Editing a minibinder against bacterial D,D-heptose 1,7-bisphosphate phosphatase

Target sequence: MTTTSNKAVFFDRDGTLNVDIDYLHRPEDFIWIEGAKEAIKYVNDKGYLAILVTNQSGVARGYYPEDDVINVYNWMNEELSKIGAHLDALFYCPHHPTGKVLQYAKECTCRKPAAGMVDEACAKFHIDRSKSFLIGDGDRDMECARRAGITGIHYQTGNLLECIKDFC

Starting binder sequence: DSEERVEVQLPDGGYVLTLIIGTDKLKSGKKRVSAIISLNPPKGQTFSSMSSRSRRALRRQLRRFRRRIARARRRAQQ

Predicted structure:
Amino acid sequence: MTTTSNKAVFFDRDGTLNVDIDYLHRPEDFIWIEGAKEAIKYVNDKGYLAILVTNQSGVARGYYPEDDVINVYNWMNEELSKIGAHLDALFYCPHHPTGKVLQYAKECTCRKPAAGMVDEACAKFHIDRSKSFLIGDGDRDMECARRAGITGIHYQTGNLLECIKDFC
Amino acid sequence: DSEERVEVQLPDGGYVLTLIIGTDKLKSGKKRVSAIISLNPPKGQTFSSMSSRSRRALRRQLRRFRRRIARARRRAQQ
């Protein structure tokens, strides 16, 4: 098998791309972090796959269905398209060990800080980890990057494009 | 398993650039190198546009960090 390796930027969602309002699951509640759309366009223009990796324990808690996660993702891409940008893929973890919805109430390897979502993306898209990085605002994201063997960029607050400029 | 930490104060009052390099032994016997880069605004402030001087310093330090990461990766493959 011949493969072409890709480079990727993995984005956390809540607190990195959107203002975190706990269990965000509807587009009408979504507020973009300053510079987030422009940051995605920047990584698109630099030839990176832009991949969303997000814990969505609200599904396990019974607050919203998995379809809401996908609907927000599709809405995000509609908004990004207005500036010629896009996300290439969504990976999310709907699980939580103490969740109320039985099928999602479990330990798993995908919930960050575990690296399962990043590992799956790397396998699916033939990603070169040494040329890739993950951007997130939480310690969980940084530990996920560490476990996945990729460079983590710890975003704090403020304009996201200005934070990640020159890392690519 | 090992860890290396580098911290650099950028000019113009306060962005702090941090690199943490970890080297982990895998079950296969191979080693995997990871890196965490943090760029922190001055205490009590949010991330905003940097001065040109600070941005030039940032780019220079990121080149140094990339070489450091690459060196760690080469050592892990030996």
């Amino acid at each position: 098998m011949t493969t072409t390796s890709n480079k990727a930027v993995f984005f956390d969602r809540d607190g990195t791309l959107n203002v975190d309002i706990d269990y965000l699951h509807r587009p009408e509640d979504f507020i973009w972090i300053e510079g987030a759309k422009e940051a995605i366009k920047y990584v698109n223009d630099k030839g990176y796959l832009a991949i969303l990796v997000t814990n969505q324990s609200g599904v396990a808690r019974g607050y919203y269905p998995e379809d809401d996660v996908i609907n927000v993702y599709n809405w995000m891409n509609e908004e990004l398209s207005k500036i010629g940008a896009h996300l290439d893929a969504l990976f999310y973890c709907p699980h939580h060990p103490t969740g109320k919805v039985l099928q999602y109430a479990k330990e798993c390897t995908c919930r960050k800080p575990a690296a399962g979502m990043v590992d799956e993306a790397c396998a699916k898209f033939h990603i070169d980890r040494s040329k890739s990085f993950l951007i997130g605002d939480g310690d969980r994201d940084m530990e996920c990057a560490r476990r996945a063997g990729i460079t983590g960029i710890h975003y704090q607050t403020g304009n996201l494009l200005e934070c990640i400029k020159d890392f690519c | 398993d090992s860890e290396e930490r580098v911290e650099v104060q950028l000019p113009d009052g306060g962005y702090v650039l941090t690199l943490i390099i970890g080297t982990d032994k895998l079950k296969s016997g191979k080693k995997r190198v990871s890196a965490i880069i943090s760029l922190n605004p001055p205490k009590g402030q949010t991330f905003s546009s940097m001065s040109s001087r600070s941005r030039r310093a940032l780019r220079r330090q990121l080149r140094r960090f990339r070489r450091r990461i690459a060196r760690a990766r080469r050592r892990a493959q030996q």

Nothing here comes from measurement; every structure and outcome is a prediction.

1. When introduced into this binder, Ser38→Asn/Leu62→Val impairs predicted binding. In the starting design, which is the baseline, Ser38 on strand 3 only grazes target His154, while Leu62 on the helix rests against target Asp166 and Phe167. The variant cannot be placed reliably on the target. Valine is shorter than leucine and less suited to a helix, so it may loosen that packing, but its effect cannot be separated from that of Asn38. Neither edit is kept.

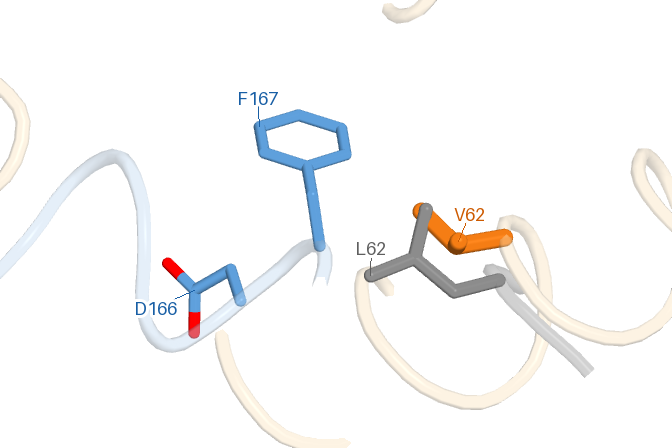
Leu62→Val near target Asp166 and Phe167, with the old side chain in gray, the new one in orange and target residues in blue. Dashes in these pictures mark polar contacts in a single prediction; some don't hold up in repeat predictions, and the text doesn't count them.

2. Applied to the baseline, Phe47→Thr/Arg55→His is predicted to be detrimental to binding. The binder's loop residue Phe47 lies against target Glu162 and Cys163. Its helix residue Arg55 forms salt bridges with target Glu162 and Asp166 and touches Lys165. No dependable complex emerges for the variant. Histidine is shorter than arginine and mostly uncharged, so weaker pairing with this acidic patch is a plausible cause. The baseline stays.

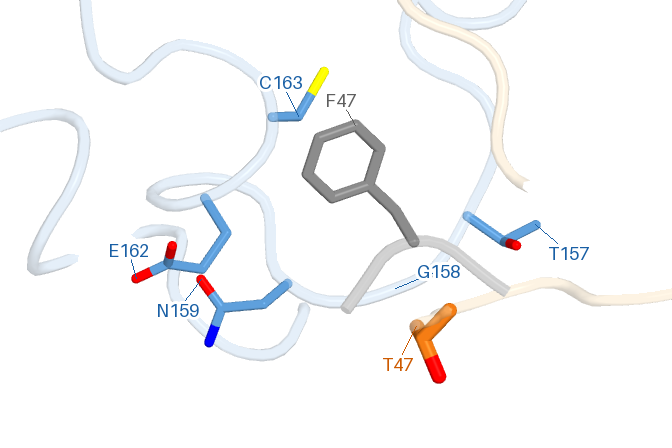
Phe47→Thr, overlaid on the earlier design's pose, with target Thr157, Gly158, Asn159, Glu162 and Cys163.

3. With Ser34→Asn/Arg55→Ile, binding to the target drops, per the model. Ser34 on binder strand 3 sits against target Arg146 in the baseline, but the variant's position is too uncertain to read contacts from. Isoleucine cannot replace the salt bridges from binder Arg55 to target Glu162 and Asp166. That suggests the charge is useful, although the larger Asn34 could also be responsible. Both edits are dropped.

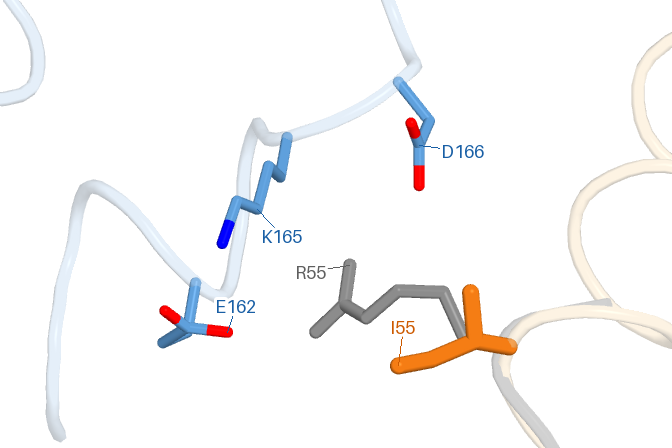
Arg55→Ile, overlaid on the earlier design's pose, with target Glu162, Lys165 and Asp166.

4. The Ile36→Phe/Ile37→Tyr/Arg66→Tyr variant loses predicted affinity. On binder strand 3, Ile36 touches target Met142, and Ile37 nestles against target Thr151, Ile153 and Phe167 while its backbone pairs with Gly152 and His154. From the binder helix, Arg66 hydrogen-bonds to the backbone of target Asp166 and Phe167. The variant has no trustworthy bound arrangement. Aromatic rings may be too bulky for the paired strands, and tyrosine may not reproduce arginine's hydrogen bonds. The baseline is unchanged.

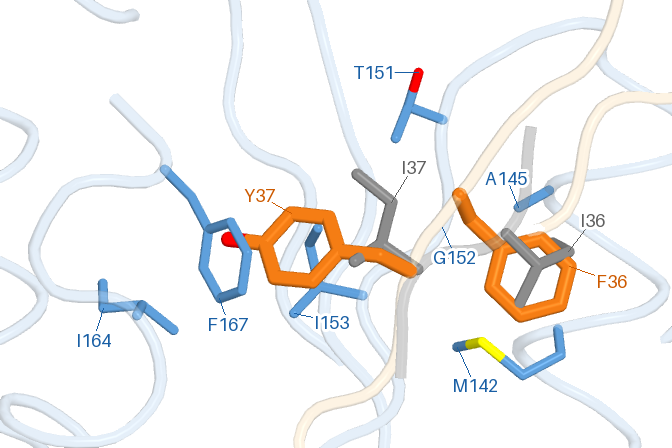
Ile36→Phe/Ile37→Tyr, overlaid on the earlier design's pose, with target Met142, Ala145, Thr151, Gly152, Ile153, Ile164 and Phe167.

5. Introducing Gly22→Phe/Gln45→Ala greatly improves predicted binding. Gly22 on binder strand 2 has no lasting contact with the target, whereas Phe22 lies against target Arg146. An aromatic ring suits arginine, since it can cover the aliphatic stem or stack on the flat, charged tip. Binder loop position 45 makes no steady contact before or after, so Phe22 is the likelier source of the gain, though it is not tested alone. This variant becomes the baseline.

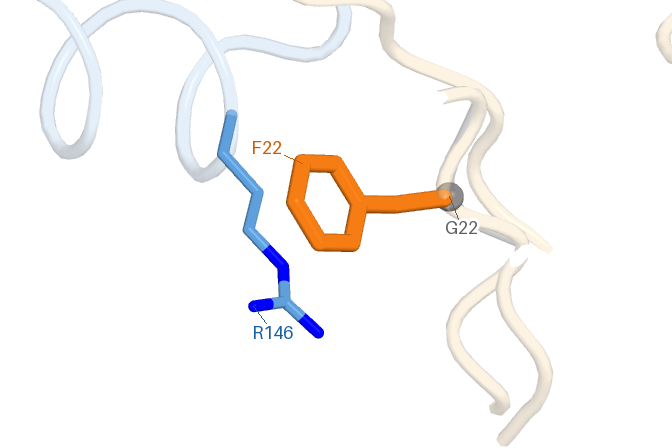
Gly22→Phe beside target Arg146.

6. Applied to the new baseline, Ile36→Thr/Leu39→Ala is predicted to be highly detrimental. Both strand 3 positions keep their partners: Thr36 still touches target Met142, and Ala39 brushes target Gln156 as leucine does. Elsewhere, binder Arg32 loses its hydrogen bond to the backbone of target Arg146. The smaller, more polar threonine may be a poorer match for methionine, but the contacts do not fully explain so large a drop. The edits are discarded.

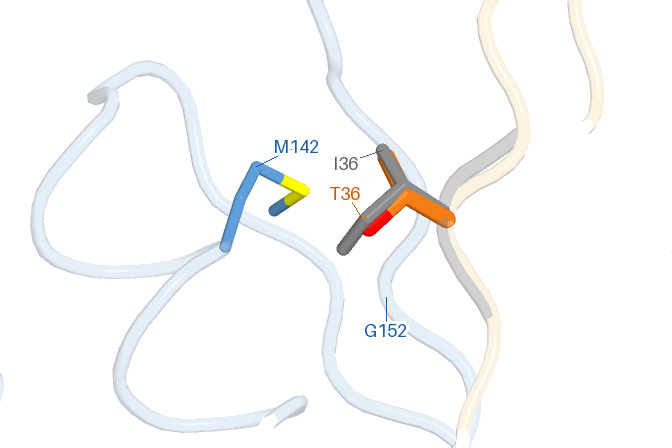
Ile36→Thr with target Met142 and Gly152.

7. With Ala35→Pro/Ile36→Thr, modelled binding drops sharply. In the baseline, binder Ala35 makes a backbone hydrogen bond with target Gly152, next to the contact between binder Ile36 and target Met142. The variant cannot be positioned with confidence. Proline lacks an amide hydrogen and distorts strands, so it probably disturbs the pairing. However, Thr36 is also present in variant 6, and proline cannot take all the blame. The baseline stays.

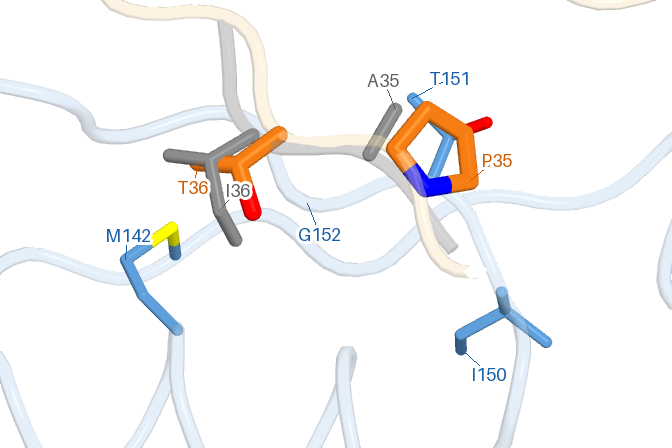
Ala35→Pro/Ile36→Thr with target Met142, Ile150, Thr151 and Gly152.

8. The Arg32→Gln/Arg59→His variant gains predicted affinity. On binder strand 3, Gln32 keeps arginine's hydrogen bonds to the backbone of target Arg146 and Arg147 and its contact with Gly149, but no longer packs against Arg147. On the helix, His59 still touches target Asp166, with a hydrogen bond replacing the salt bridge. Binder Phe47 also picks up a contact with target Thr157. A neutral donor at position 32 may avoid repulsion from the target's arginines, although either edit could contribute. Both are carried forward as the new baseline.

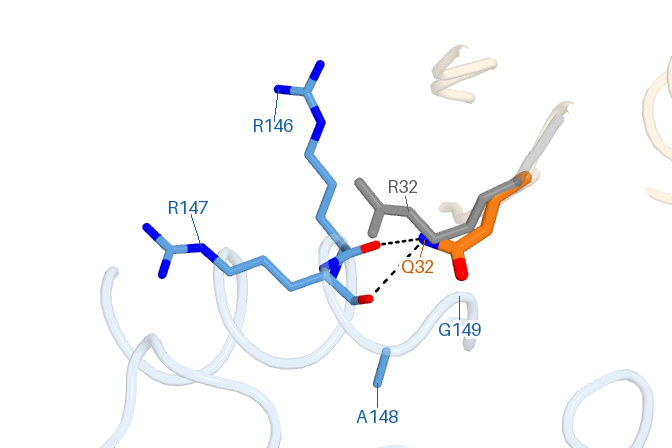
Arg32→Gln with target Arg146, Arg147, Ala148 and Gly149.

9. When introduced into this binder, Ser28→Asn/Gln77→Arg has essentially no effect on predicted binding. Position 28 is in a loop and position 77 is at the far end of the helix, and neither engages the target steadily with either side chain. The contact between binder Phe47 and target Thr157 disappears, which hints that it is worth little. The baseline is retained.

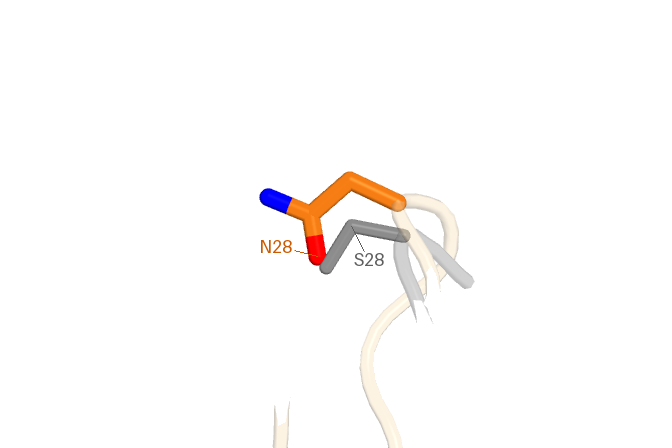
Ser28→Asn, with no target residue near enough to be drawn.

10. Asp24→Lys/His59→Arg is predicted to be detrimental to binding. Asp24 on binder strand 2 forms a salt bridge with target Arg146, while Lys24 finds no stable partner. Binder Gln32 also loses its hydrogen bonds to the backbone of target Arg146 and Arg147, and binder Phe47 leaves target Thr157. In return, Arg59 restores the salt bridge to target Asp166, binder Ser34 bonds to the backbone of target Arg146, and binder Ile37 touches target Ile153. The charge reversal beside Arg146 probably outweighs those gains. Neither edit is kept.

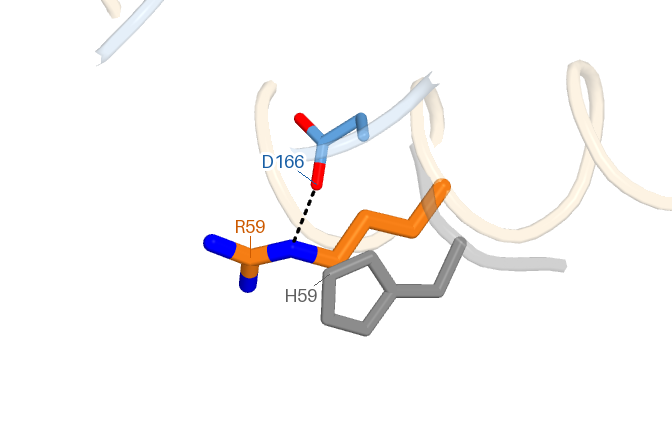
His59→Arg beside target Asp166.

11. With Ser34→Tyr/Arg55→Asn, binding falls steeply, per the model. Binder Ser34 fits against target Arg146 and Gly149, where tyrosine may simply lack room. In this baseline, binder Arg55 pairs with target Glu162, despite the like charge of target Lys165 nearby, and asparagine cannot supply that salt bridge. No reliable complex is obtained, so crowding and lost charge both remain possible causes. The baseline stands.

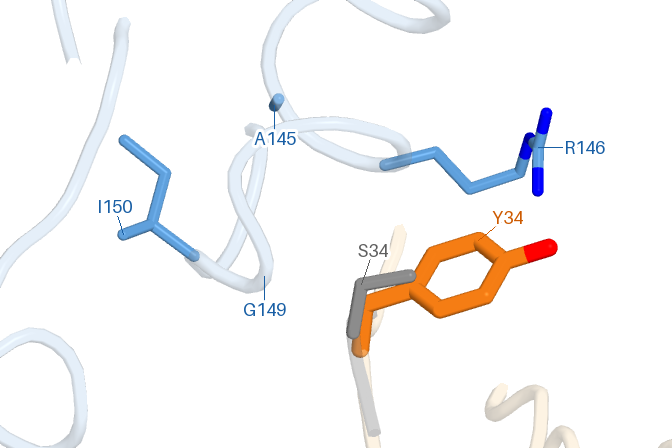
Ser34→Tyr with target Ala145, Arg146, Gly149 and Ile150.

12. The Phe22→His/His59→Arg variant loses computed affinity. His22 still lies against target Arg146, and Arg59 keeps touching target Asp166 while exchanging a hydrogen bond for a salt bridge. The contacts alone therefore show no obvious defect. One reasonable inference is that histidine's smaller, more polar ring is a poorer partner for the target arginine than phenylalanine's. The variant is set aside.

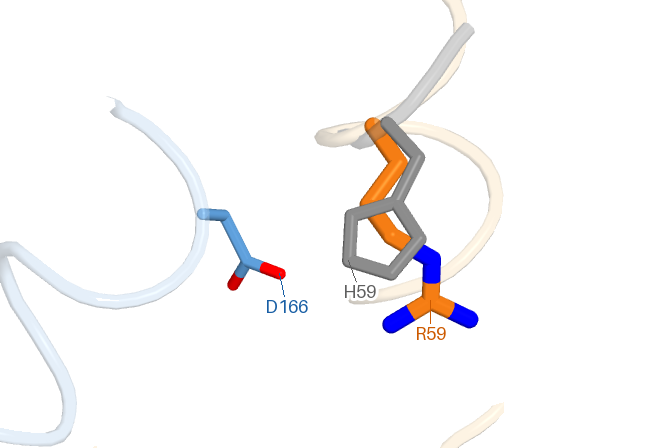
His59→Arg with target Asp166.

13. Introducing Asp24→Glu/Ile37→His/Arg73→Lys severely impairs predicted binding. In the baseline, Asp24 pairs with target Arg146, and Arg73 on the helix touches target Ser130. Binder Ile37 sits against target Thr151 and Phe167, with backbone bonds to Gly152 and His154. The variant's binding geometry is unresolved. Glu24 and Lys73 preserve charge, so the main suspect is the polar histidine in a largely hydrophobic spot, though altered reach at the other positions could matter. None of these edits is kept.

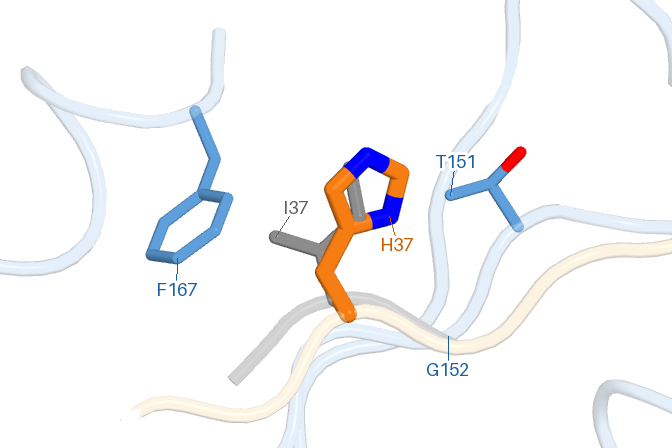
Ile37→His with target Thr151, Gly152 and Phe167.

14. Applied to the baseline, Ile37→Val/Leu39→Glu is predicted to be strongly detrimental. The variant has no well-defined placement on the target. Valine suits a strand but is a carbon smaller than isoleucine, and may underfill the space by target Thr151 and Phe167. Binder Leu39 only skims target Gln156, yet this variant and variant 6 both replace it and both fare much worse. It may support the binder's own structure in a way the interface contacts do not show. The baseline stays.

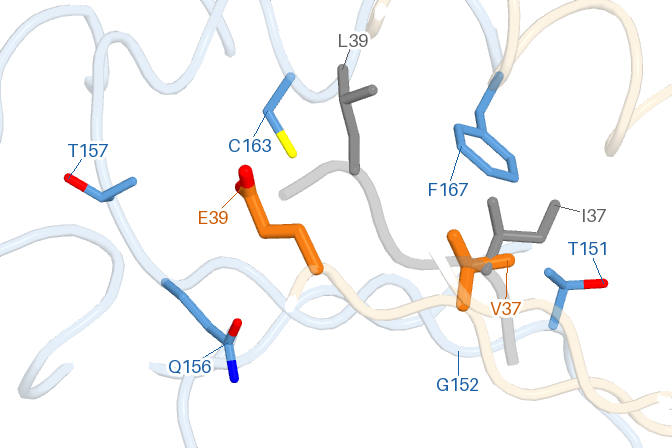
Ile37→Val/Leu39→Glu with target Thr151, Gly152, Gln156, Thr157, Cys163 and Phe167.

15. With Phe22→Gln/Asp24→Ile/Leu58→His, modelled binding drops a long way. These edits remove both the ring and the negative charge that engage target Arg146, and put a polar residue where the helix's Leu58 touches target Asp166. The new contacts cannot be read with confidence. A lost grip on Arg146 would fit variants 10 and 12, although His58 may add to the damage. The edits are not carried forward.

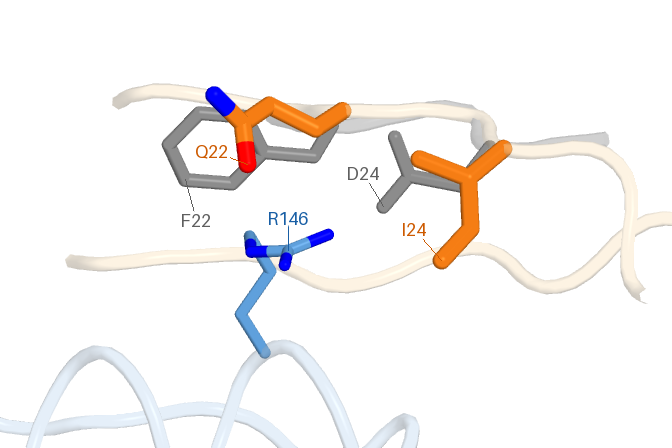
Phe22→Gln/Asp24→Ile beside target Arg146.

16. The Ile20→Thr/Phe47→Ser/His59→Arg variant gains predicted affinity. Position 20 on binder strand 2 has no steady target contact either way. Ser47 gives up phenylalanine's contact with target Thr157, and Arg59 only grazes target Asp166, to which histidine hydrogen-bonds. Elsewhere, binder Ser38 gains a hydrogen bond to target Gln156, while binder Ala35 stops touching target Thr151. Strand 3 may settle a little differently, but the contacts do not clearly explain the gain. This variant becomes the baseline.

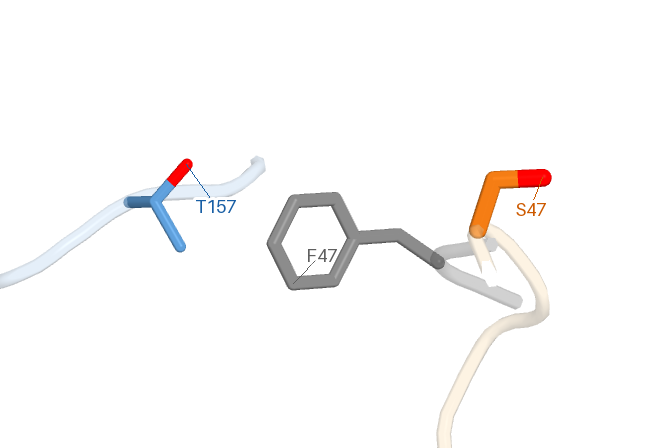
Phe47→Ser beside target Thr157.

Variant 16 is the best design overall, with a confidently modelled interface and far better predicted binding than the start. It carries Ile20→Thr/Gly22→Phe/Arg32→Gln/Gln45→Ala/Phe47→Ser, and position 59 is back to its original arginine.

Final binder sequence: DSEERVEVQLPDGGYVLTLTIFTDKLKSGKKQVSAIISLNPPKGATSSSMSSRSRRALRRQLRRFRRRIARARRRAQQ

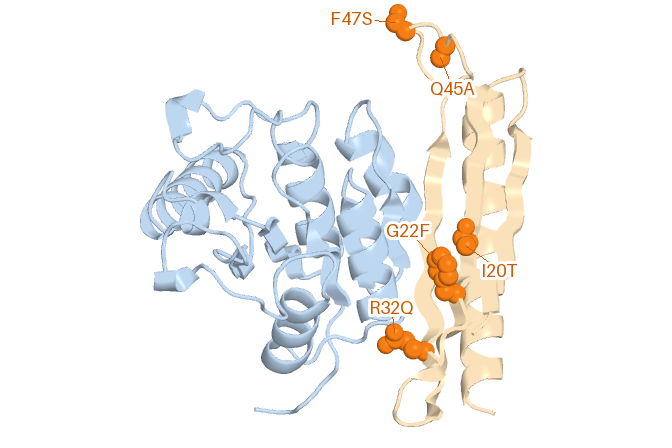
The whole final complex, with the target in pale blue, the binder in pale orange and side chains that differ from the start as orange spheres.

Every variant combines edits, so the preferences at individual positions are inferences. The predictions favor a binder whose strand 3 pairs with the target's strand, through backbone bonds from Ala35 to target Gly152 and from Ile37 to target Gly152 and His154. Isoleucine is the favored side chain at binder position 36, against target Met142, and at 37, against target Thr151 and Phe167. The binder's polar Ser38 and Asn40 add hydrogen bonds to target Gln156.

Around target Arg146, the predictions favor phenylalanine at binder position 22, aspartate at 24, a neutral hydrogen-bond donor such as glutamine at 32 and a small residue at 34. On the binder helix, they favor Arg55 facing the target's acidic Glu162 and Asp166, Leu62 against target Asp166 and Phe167, Arg66 reaching the backbone of target Asp166, and Arg73 resting on target Ser130. Binder position 59 accepts arginine or histidine, and position 47 need not be aromatic.

The binder changes to avoid, going by these predictions, are proline in the pairing strand, bulkier or more polar residues at 36 and 37, larger residues at 34, a positive charge at 24, and loss of the ring at 22 or the charge at 55. Shortening Ile37 or Leu62 and replacing Leu39 also look risky.